A glutamate on a loop of our target sat where the antibody's two variable domains met, salt-bridged to a lysine from each. That target was TusB, a sulfurtransferase complex subunit from Acinetobacter, and the binder was an antibody Fv.

Here is the target: MKSNQTLYLVQSTYAHTDAALNKLLQIHTMHDAIILMGDSVLFAEDQRLMHLENIYILENDAEILVSNLPTHIQCIHYAQFADLILNFTRSISLK

And here is the starting design: VH: QITLKESGPTLVKPTQTLTLTCTFSGFSLSTFGVKVSWIRQPPGKALEWLASINWNDHTNNNPSLKSRLTVTKDTSKNQVVLTMTNMDPVDTATYYCARSASTEDSEYDLDIWGQGTLVTVSS VL: DIQMTQSPSSLSTSVGDRVTITCRASQDAGGVVAWYQQKPGKAPKLLIYANSNLASGVASRFSGSGSGTDFTFTISSLQPEDVATYFCQQKYKGILTFGQGTKLEIK

Folding the sequences together gives this model.
């Protein structure tokens, strides 16, 4: 069943990710999904994310992290990413 | 119409391994945002979360119980299995499985619970 | 690690009274709390999610509020069927933490 929830793609550079997360938290609902991509994965342990569900990182992007992935964030491969996109009627890119 | 039911032994000896099965109906653990969790409650005491497994095979275990816990799922059988090693009398509790979902039509907290099963650890 | 401290641990009061139960997190973790009711011999039941939202089928005399580290659960007018233990719960870094519970009785 497709969801009316929003999929947020956080594709910002490292320097712009703080502002992107602030905007995300102003507009998202707790039923929405979040994907951290590229350099934004370096914000995986940001306090703004610690109580959220449905935060994902692609496995290729997770290789940037030298430490274990935080327990509230789910690592996914491309097939799972495709399934995730198909569950949403809308997505928003934050750059 | 969503139900979950815990099954397994009700009496376990110290040092043995406990295996509990949660059998559910009315939802699938392959559906986006769905999670099944195990919670226990010693008689007269607080609820304690043990472990969770979600639609995407991601698992979380209570860090205070570390490697004692393993949670697995069989989506085709609508089952989640908890394994807890090295049981001790302090682990005597009612064990629950519960669902959460993060869709527009569902709360993401534990909204449907099984009836629970009392597991006594005694020699 | 977040600890959730409920207050009071037990409460005895009369039908029709307003009941207030508080829950405090040991640190501000983004402040999303759920409340559960557990009647004797039964599984817990979700009453309030995301601090203040009433779960489906839950009576309107139940309410929740709070943010940061301080959260409140209220029964506006206590009914006989509300005899239960009440638990708050927070999630932080994928870890679920329950308060120690508040046992509610009627005089």
């Amino acid at each position: 069943m497709k969801s009316n929830q929003t999929l947020y793609l956080v594709q910002s550079t490292y320097a712009h990710t703080d502002a992107a997360l602030n905007k995300l938290l102003q507009i998202h609902t707790m039923h929405d999904a979040i994907i951290l991509m590229g350099d934004s994965v370096l914000f995986a342990e940001d306090q703004r994310l610690m109580h959220l569900e449905n935060i994902y990182i692609l496995e290729n992007d997770a290789e940037i992290l030298v430490s274990n992935l935080p327990t509230h964030i789910q690592c996914i491969h491309y097939a799972q990413f495709a399934d995730l996109i198909l569950n949403f009627t809308r997505s928003i890119s934050l750059k | 119409q969503i139900t979950l039911k815990e099954s397994g032994p009700t009496l376990v000896k110290p040092t043995q391994t406990l295996t509990l099965t949660c059998t559910f109906s009315g939802f699938s653990l392959s559906t986006f945002g769905v999670k099944v969790s195990w919670i226990r409650q010693p008689p007269g005491k607080a609820l304690e979360w043990l472990a969770s497994i979600n639609w995407n095979d991601h698992t979380n275990n209570n860090p205070s119980l570390k490697s004692r816990l393993t949670v697995t799922k069989d989506t085709s059988k609508n089952q989640v299995v908890l394994t807890m090693t090295n049981m001790d009398p302090v682990d005597t509790a009612t064990y629950y499985c519960a669902r959460s979902a993060s869709t527009e039509d569902s709360e993401y907290d534990l909204d449907i619970w099984g009836q629970g099963t009392l597991v006594t650890v005694s020699s | 690690d977040i600890q959730m401290t409920q207050s009071p641990s037990s409460l005895s009061t009369s039908v029709g009274d307003r009941v207030t139960i508080t829950c405090r997190a040991s640190q501000d973790a983004g402040g999303v709390v759920a409340w559960y009711q557990q009647k004797p011999g039964k599984a817990p039941k979700l009453l309030i999610y995301a601090n203040s939202n009433l779960a489906s089928g839950v009576a309107s005399r139940f309410s929740g509020s709070g943010s940061g580290t301080d959260f409140t659960f209220t029964i506006s007018s206590l009914q006989p069927e509300d005899v239960a233990t009440y638990f708050c719960q927070q999630k932080y870094k994928g870890i679920l933490t329950f308060g120690q519970g508040t046992k509610l009785e009627i005089k």

Every structure and binding outcome here was predicted by computer, and none was measured. Numbering runs sequentially along each chain rather than by an antibody scheme. I'll mark binder residues VH or VL, so unmarked residues belong to the target.

Our glutamate was E53, and its lysines were VH K35 and VL K91. VH Y108 lay against E53 and M30, VH F32 and VH W55 both reached L84, and VL Y92 and VL K93 rested on M50. This design was our first running best.

Given VH E104→N + VH S106→I, predicted binding dropped. Both positions lay in CDR-H3. VH E104 had leaned on N4 and hydrogen-bonded to it, whereas the shorter asparagine only grazed K2, S3 and H31. The isoleucine, like the serine before it, hardly reached H31, and VH F32 lost contact with N87. Reduced reach may have been the cost, but the substitutions were not tested separately.

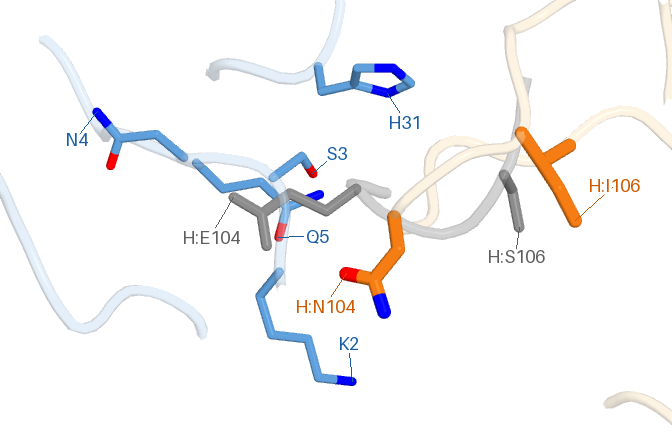
VH E104→N + VH S106→I, with old side chains in gray, new ones in orange, and target residues K2, S3, N4, Q5 and H31 in blue. Throughout, dashed lines are the polar contacts of just the one model drawn; the discussion ignores those that don't recur across predictions.

The computed outcome of VH G33→K + VH E104→N was a large loss of binding. The CDR-H1 glycine had just brushed N54, and this candidate gave no reliable complex to inspect. Since the asparagine had appeared in a milder loss, we might suspect that a long, charged lysine fitted poorly in the glycine's place.

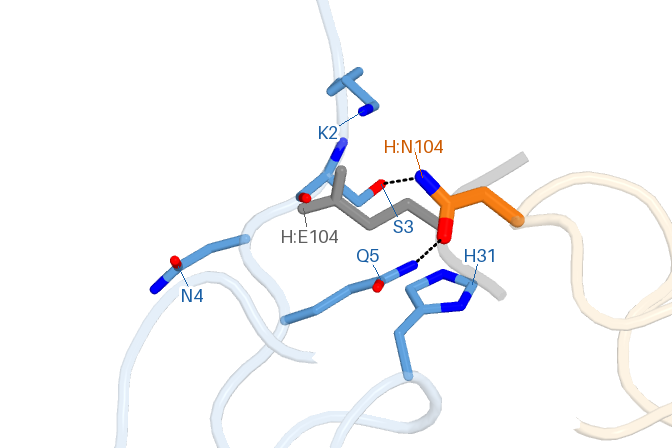
VH E104→N beside target residues K2, S3, N4, Q5 and H31.

When VH D109→S was introduced, the predicted verdict was improvement, and this candidate became the running best. Neither residue at this CDR-H3 position kept a steady contact with the target, but nearby VH E104 now settled against H31. Removing a negative charge may have helped indirectly, by changing how the loop sat.

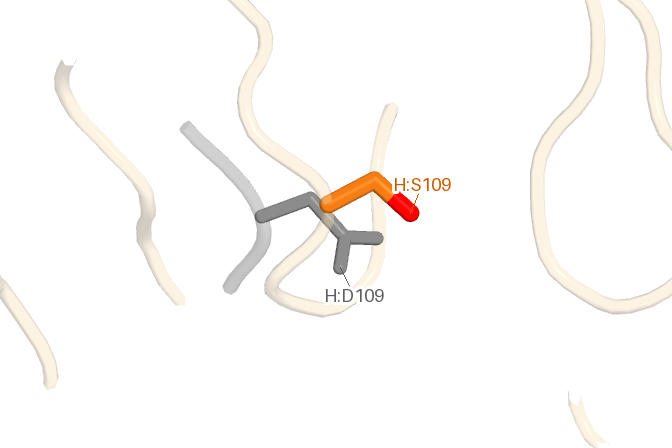
VH D109→S, with no target residue near enough to draw.

Modelled with the target, the VH F32→G + VH Y108→Q candidate seemed a far weaker binder. In the running best, the CDR-H1 phenylalanine nestled among Q5, A33, N54, L84, N87 and F88, while the CDR-H3 tyrosine covered M30 and E53 and hydrogen-bonded to N54. With both rings gone, the binder could not be placed with confidence. Lost packing surface was a likely cause, though we cannot divide the blame.

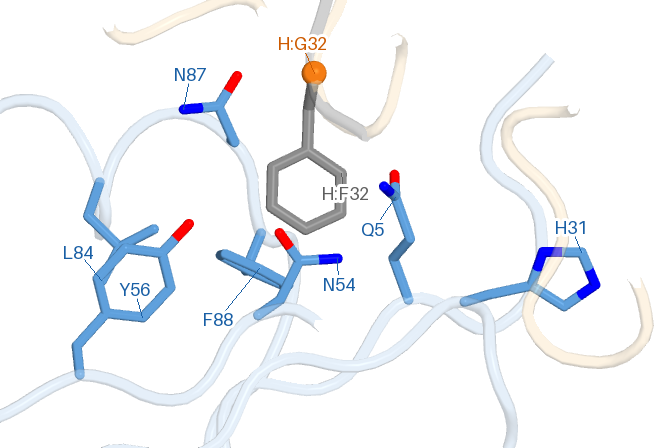
VH F32→G laid onto the earlier pose, among target residues Q5, H31, N54, Y56, L84, N87 and F88.

VH Y108→F + VL K91→S was compared with the running best, and its predicted binding was judged much worse. No dependable arrangement emerged. Phenylalanine lacks the hydroxyl available for bonding to N54, and serine in CDR-L3 could not replace the lysine's salt bridge to E53. Keeping the ring was apparently not enough when both polar groups went.

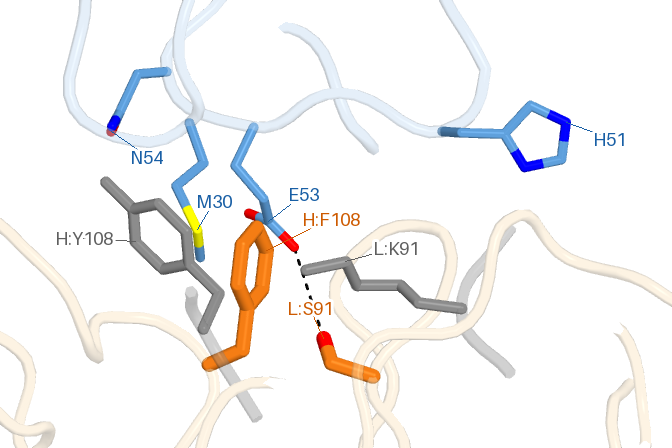
VH Y108→F + VL K91→S with target residues M30, H51, E53 and N54.

Now, when it came to VL V33→L + VL K93→R, modelled binding stayed about where it was. The CDR-L1 position had no lasting target contact either way. In CDR-L3, arginine kept the lysine's packing on M50 and its backbone hydrogen bonds to M50 and T71, and added a salt bridge to E45. However, VH E107 came away from M30, and VL V32 from H51. Perhaps these effects cancelled, and the pair was not carried forward.

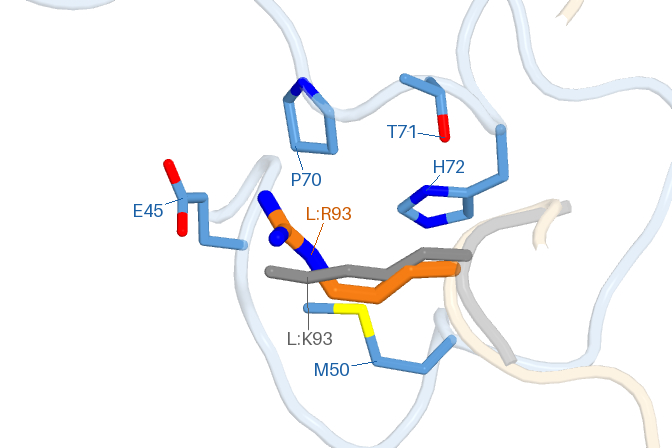
VL K93→R with target residues E45, M50, P70, T71 and H72.

Expected binding fell steeply with VH W55→M + VL G30→N, leaving no trustworthy model of the complex. The CDR-H2 tryptophan had rested on L84, and the CDR-L1 glycine had skimmed H51. A flexible methionine may have been a poor stand-in for a broad ring, or asparagine may have crowded the histidine.

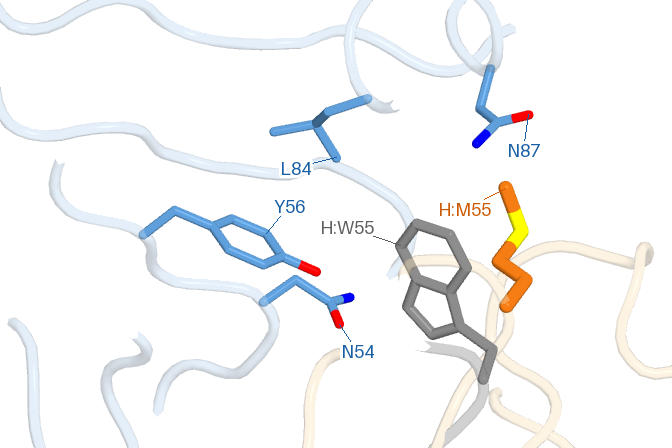
VH W55→M with target residues N54, Y56, L84 and N87.

The outcome of VH F32→R was a large predicted loss of binding. Arginine lay against Q5 and H31 and hydrogen-bonded to Q5 and the backbone of N87, but gave up the ring's contacts with L84 and F88. The whole binder shifted. Although new contacts formed in CDR-H2, VH W55 left L84 and VH H58 lost its bond to the T71 backbone. I would infer that polar bonds could not pay for the lost hydrophobic packing.

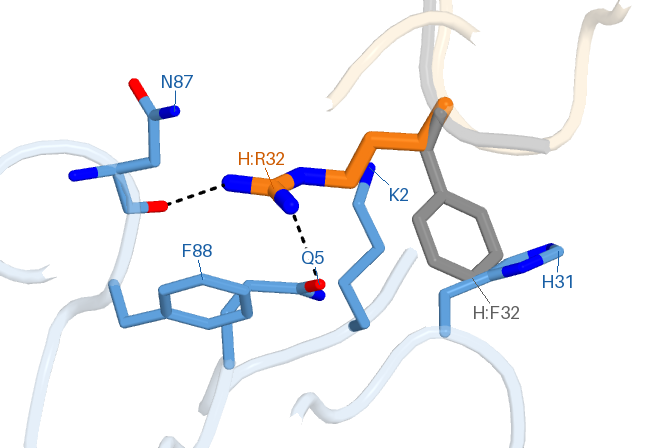
VH F32→R, with the old binder laid onto the new pose, near target residues K2, Q5, H31, N87 and F88.

With VH F32→M introduced, the computed verdict was severe impairment, and the binder found no convincing position. Methionine is hydrophobic and roughly comparable in size, so greasiness alone seemed insufficient. The patch around L84 and F88 probably favored the flat, rigid shape of the ring.

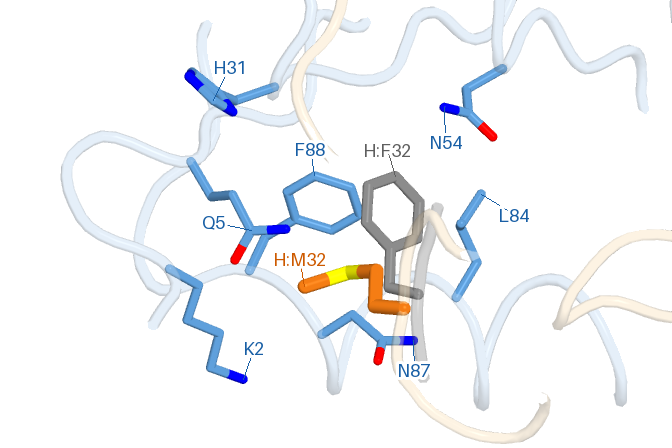
VH F32→M laid onto the earlier pose, among target residues K2, Q5, H31, N54, L84, N87 and F88.

The VH N54→E + VL Y92→W candidate, modelled in complex, looked a much weaker binder. The CDR-H2 asparagine had only grazed Q74, while the CDR-L3 tyrosine had lain on M50 and hydrogen-bonded to Q47. The new contacts were too uncertain to read. Either the added negative charge or a bulkier ring without the hydroxyl could have been responsible.

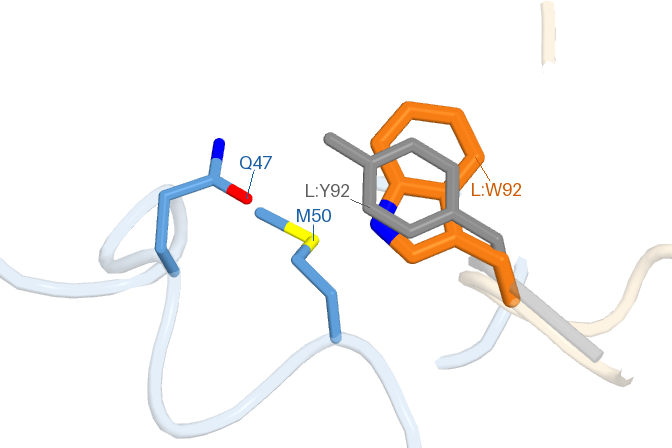
VL Y92→W laid onto the earlier pose, beside target residues Q47 and M50.

VH S102→A was weighed against the running best, and its predicted binding came out roughly equivalent. The CDR-H3 serine had scarcely met H31. Alanine hydrogen-bonded to that histidine through its own backbone, and VH N56 gained a bond to Q74. The serine hydroxyl thus seemed dispensable, but the running best stayed unchanged.

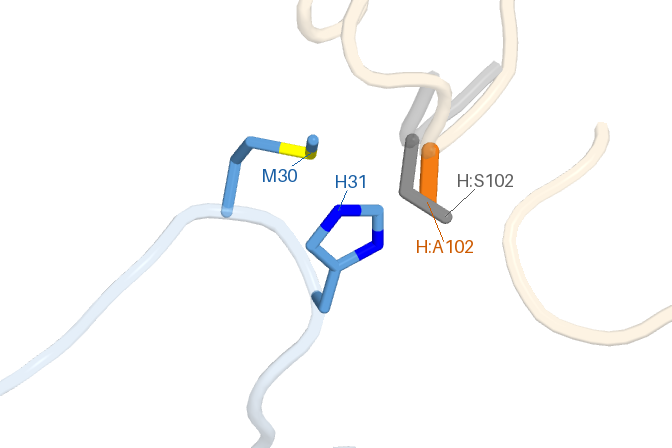
VH S102→A beside target residues M30 and H31.

As for VL G94→T, computed binding got far worse, with no credible bound structure. This CDR-L3 glycine had sat just within reach of M50 and H72. A branched threonine may have been too bulky there, or may have strained the backbone next to the hydrogen bonds made by VL K93.

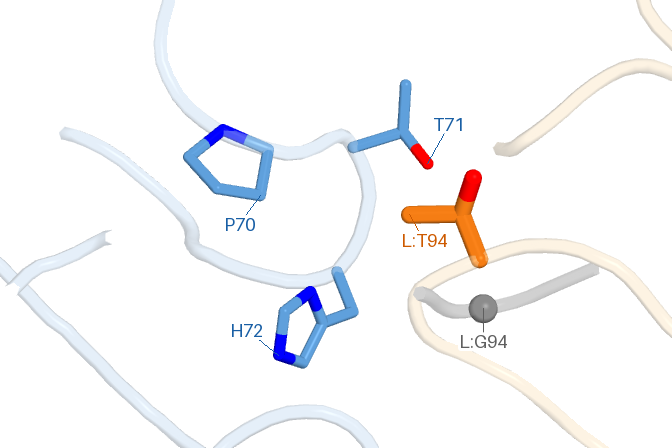
VL G94→T laid onto the earlier pose, near target residues P70, T71 and H72.

Given VH Y108→D, predicted binding declined. Aspartate still touched E53, but lost the tyrosine's packing on M30 and its bond to N54, and it put one negative charge beside another. VH S102 picked up contacts with H31 and N54, while VL V32 slipped off H51. Repulsion and the missing ring plausibly both contributed.

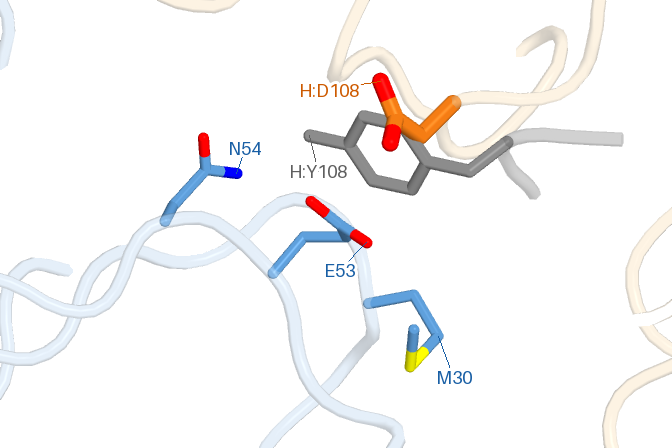
VH Y108→D with target residues M30, E53 and N54.

The modelled result of VH E104→D + VH E107→G was a loss of binding. These CDR-H3 glutamates had pressed against H31 and M30 respectively, and their shorter replacements only brushed those residues. A new bond from VH N56 to Q74 did not make up the difference. Side-chain length seemed to matter at one position or both.

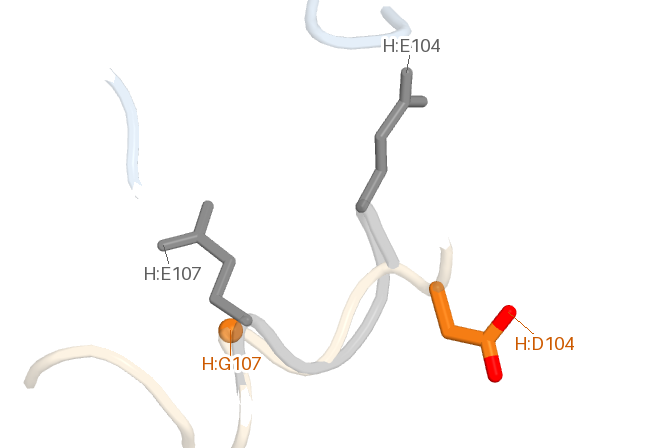
VH E104→D + VH E107→G, with the old binder laid onto the new pose and no target residue near enough to draw.

Once VH Y108→P + VL A29→V was introduced, the predicted verdict was heavy impairment. Proline still met M30 and E53 but made no bond to N54, and the CDR-L1 valine, like the alanine, hardly touched H51. VH E104 lost its packing on H31, as did VL V32 on H51. Proline's constrained backbone may have distorted CDR-H3, although the valine cannot be cleared.

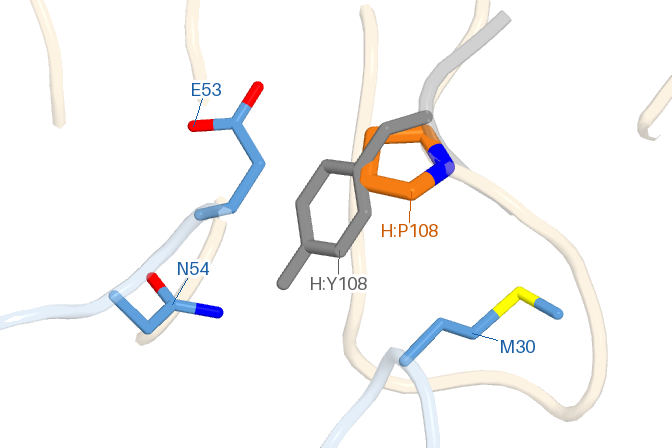
VH Y108→P with target residues M30, E53 and N54.

Modelled with the target, VL N51→A + VL I95→L seemed a stronger binder, and both substitutions joined VH D109→S in the running best. The CDR-L2 position made no steady contact before or after, and the CDR-L3 leucine only just reached T71, so direct contacts explained little. Elsewhere, VL A29 gained a backbone hydrogen bond to H51, VL Y92 settled against H51, and VL K93 against P70, while VH N60 lost its packing on T71. The VL loops may have seated themselves better.

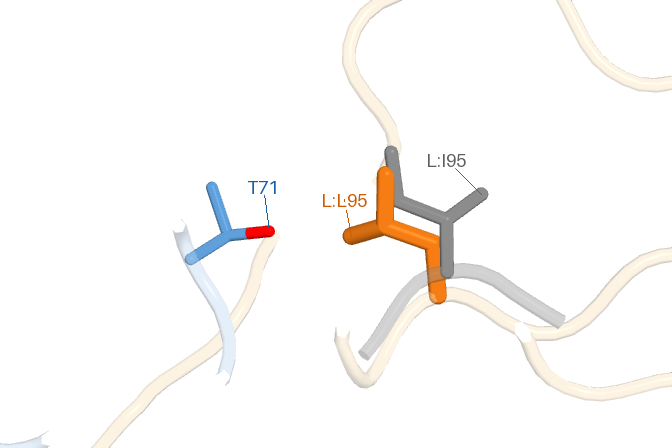
VL I95→L beside target residue T71.

VH S102→P + VL G94→A was set against that running best, and its predicted binding was judged far better, so both were kept. Proline packed against M30, which serine had merely grazed, and alanine did the same at H72. VH N56 gained packing and a hydrogen bond with Y56, VH F32 traded A33 and N87 for D32, and VH H58 lost its bond to T71. Proline may have steadied CDR-H3, and a methyl group may have filled a space too tight for threonine, but neither substitution was tested alone.

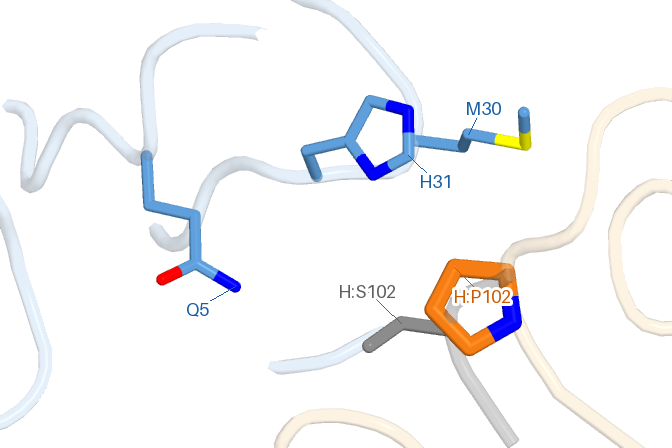
VH S102→P with target residues Q5, M30 and H31.

That candidate was the overall best, predicted to bind far better than the start. It carried VH S102→P + VH D109→S + VL N51→A + VL G94→A + VL I95→L.

Here is its sequence: VH: QITLKESGPTLVKPTQTLTLTCTFSGFSLSTFGVKVSWIRQPPGKALEWLASINWNDHTNNNPSLKSRLTVTKDTSKNQVVLTMTNMDPVDTATYYCARSAPTEDSEYSLDIWGQGTLVTVSS VL: DIQMTQSPSSLSTSVGDRVTITCRASQDAGGVVAWYQQKPGKAPKLLIYAASNLASGVASRFSGSGSGTDFTFTISSLQPEDVATYFCQQKYKALLTFGQGTKLEIK

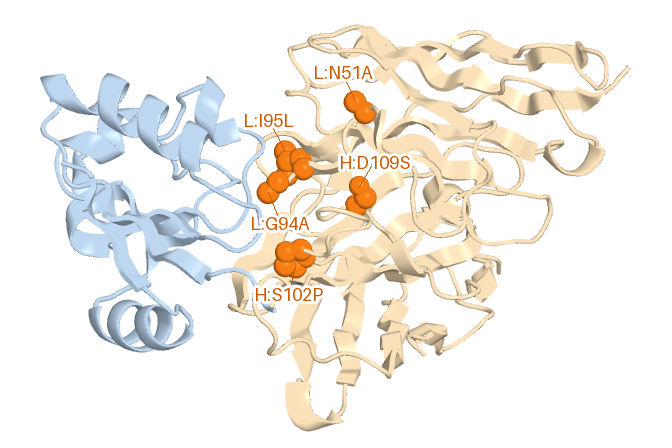
The whole final complex, with the target in pale blue, the binder in pale orange, and side chains that differ from the start as orange spheres.

So what did this target want from a binder? The predictions favored an aromatic ring at VH 32 against N54 and F88, and a tyrosine at VH 108 spanning M30 and E53 while bonding to N54. Single substitutions supported both. The best model also kept VH K35 and VL K91 paired with E53, VH W55 on L84, and VL Y92 on Q47 and M50, though none of these was tested in isolation. Backbone hydrogen bonds from the VL loops held M50 and H51, and VL 93 appeared to accept lysine or arginine.

Around that core, the predictions favored compact nonpolar residues, namely proline at VH 102 against M30 together with alanine at VL 94 against H72. They also favored keeping the long glutamates at VH 104 and VH 107 and, with little or no direct contact, serine at VH 109 and the pairing of VL A51 with VL L95. They disfavored a flexible or charged replacement for the ring at VH 32, an acid at VH 108 beside E53, and a branched threonine at VL 94.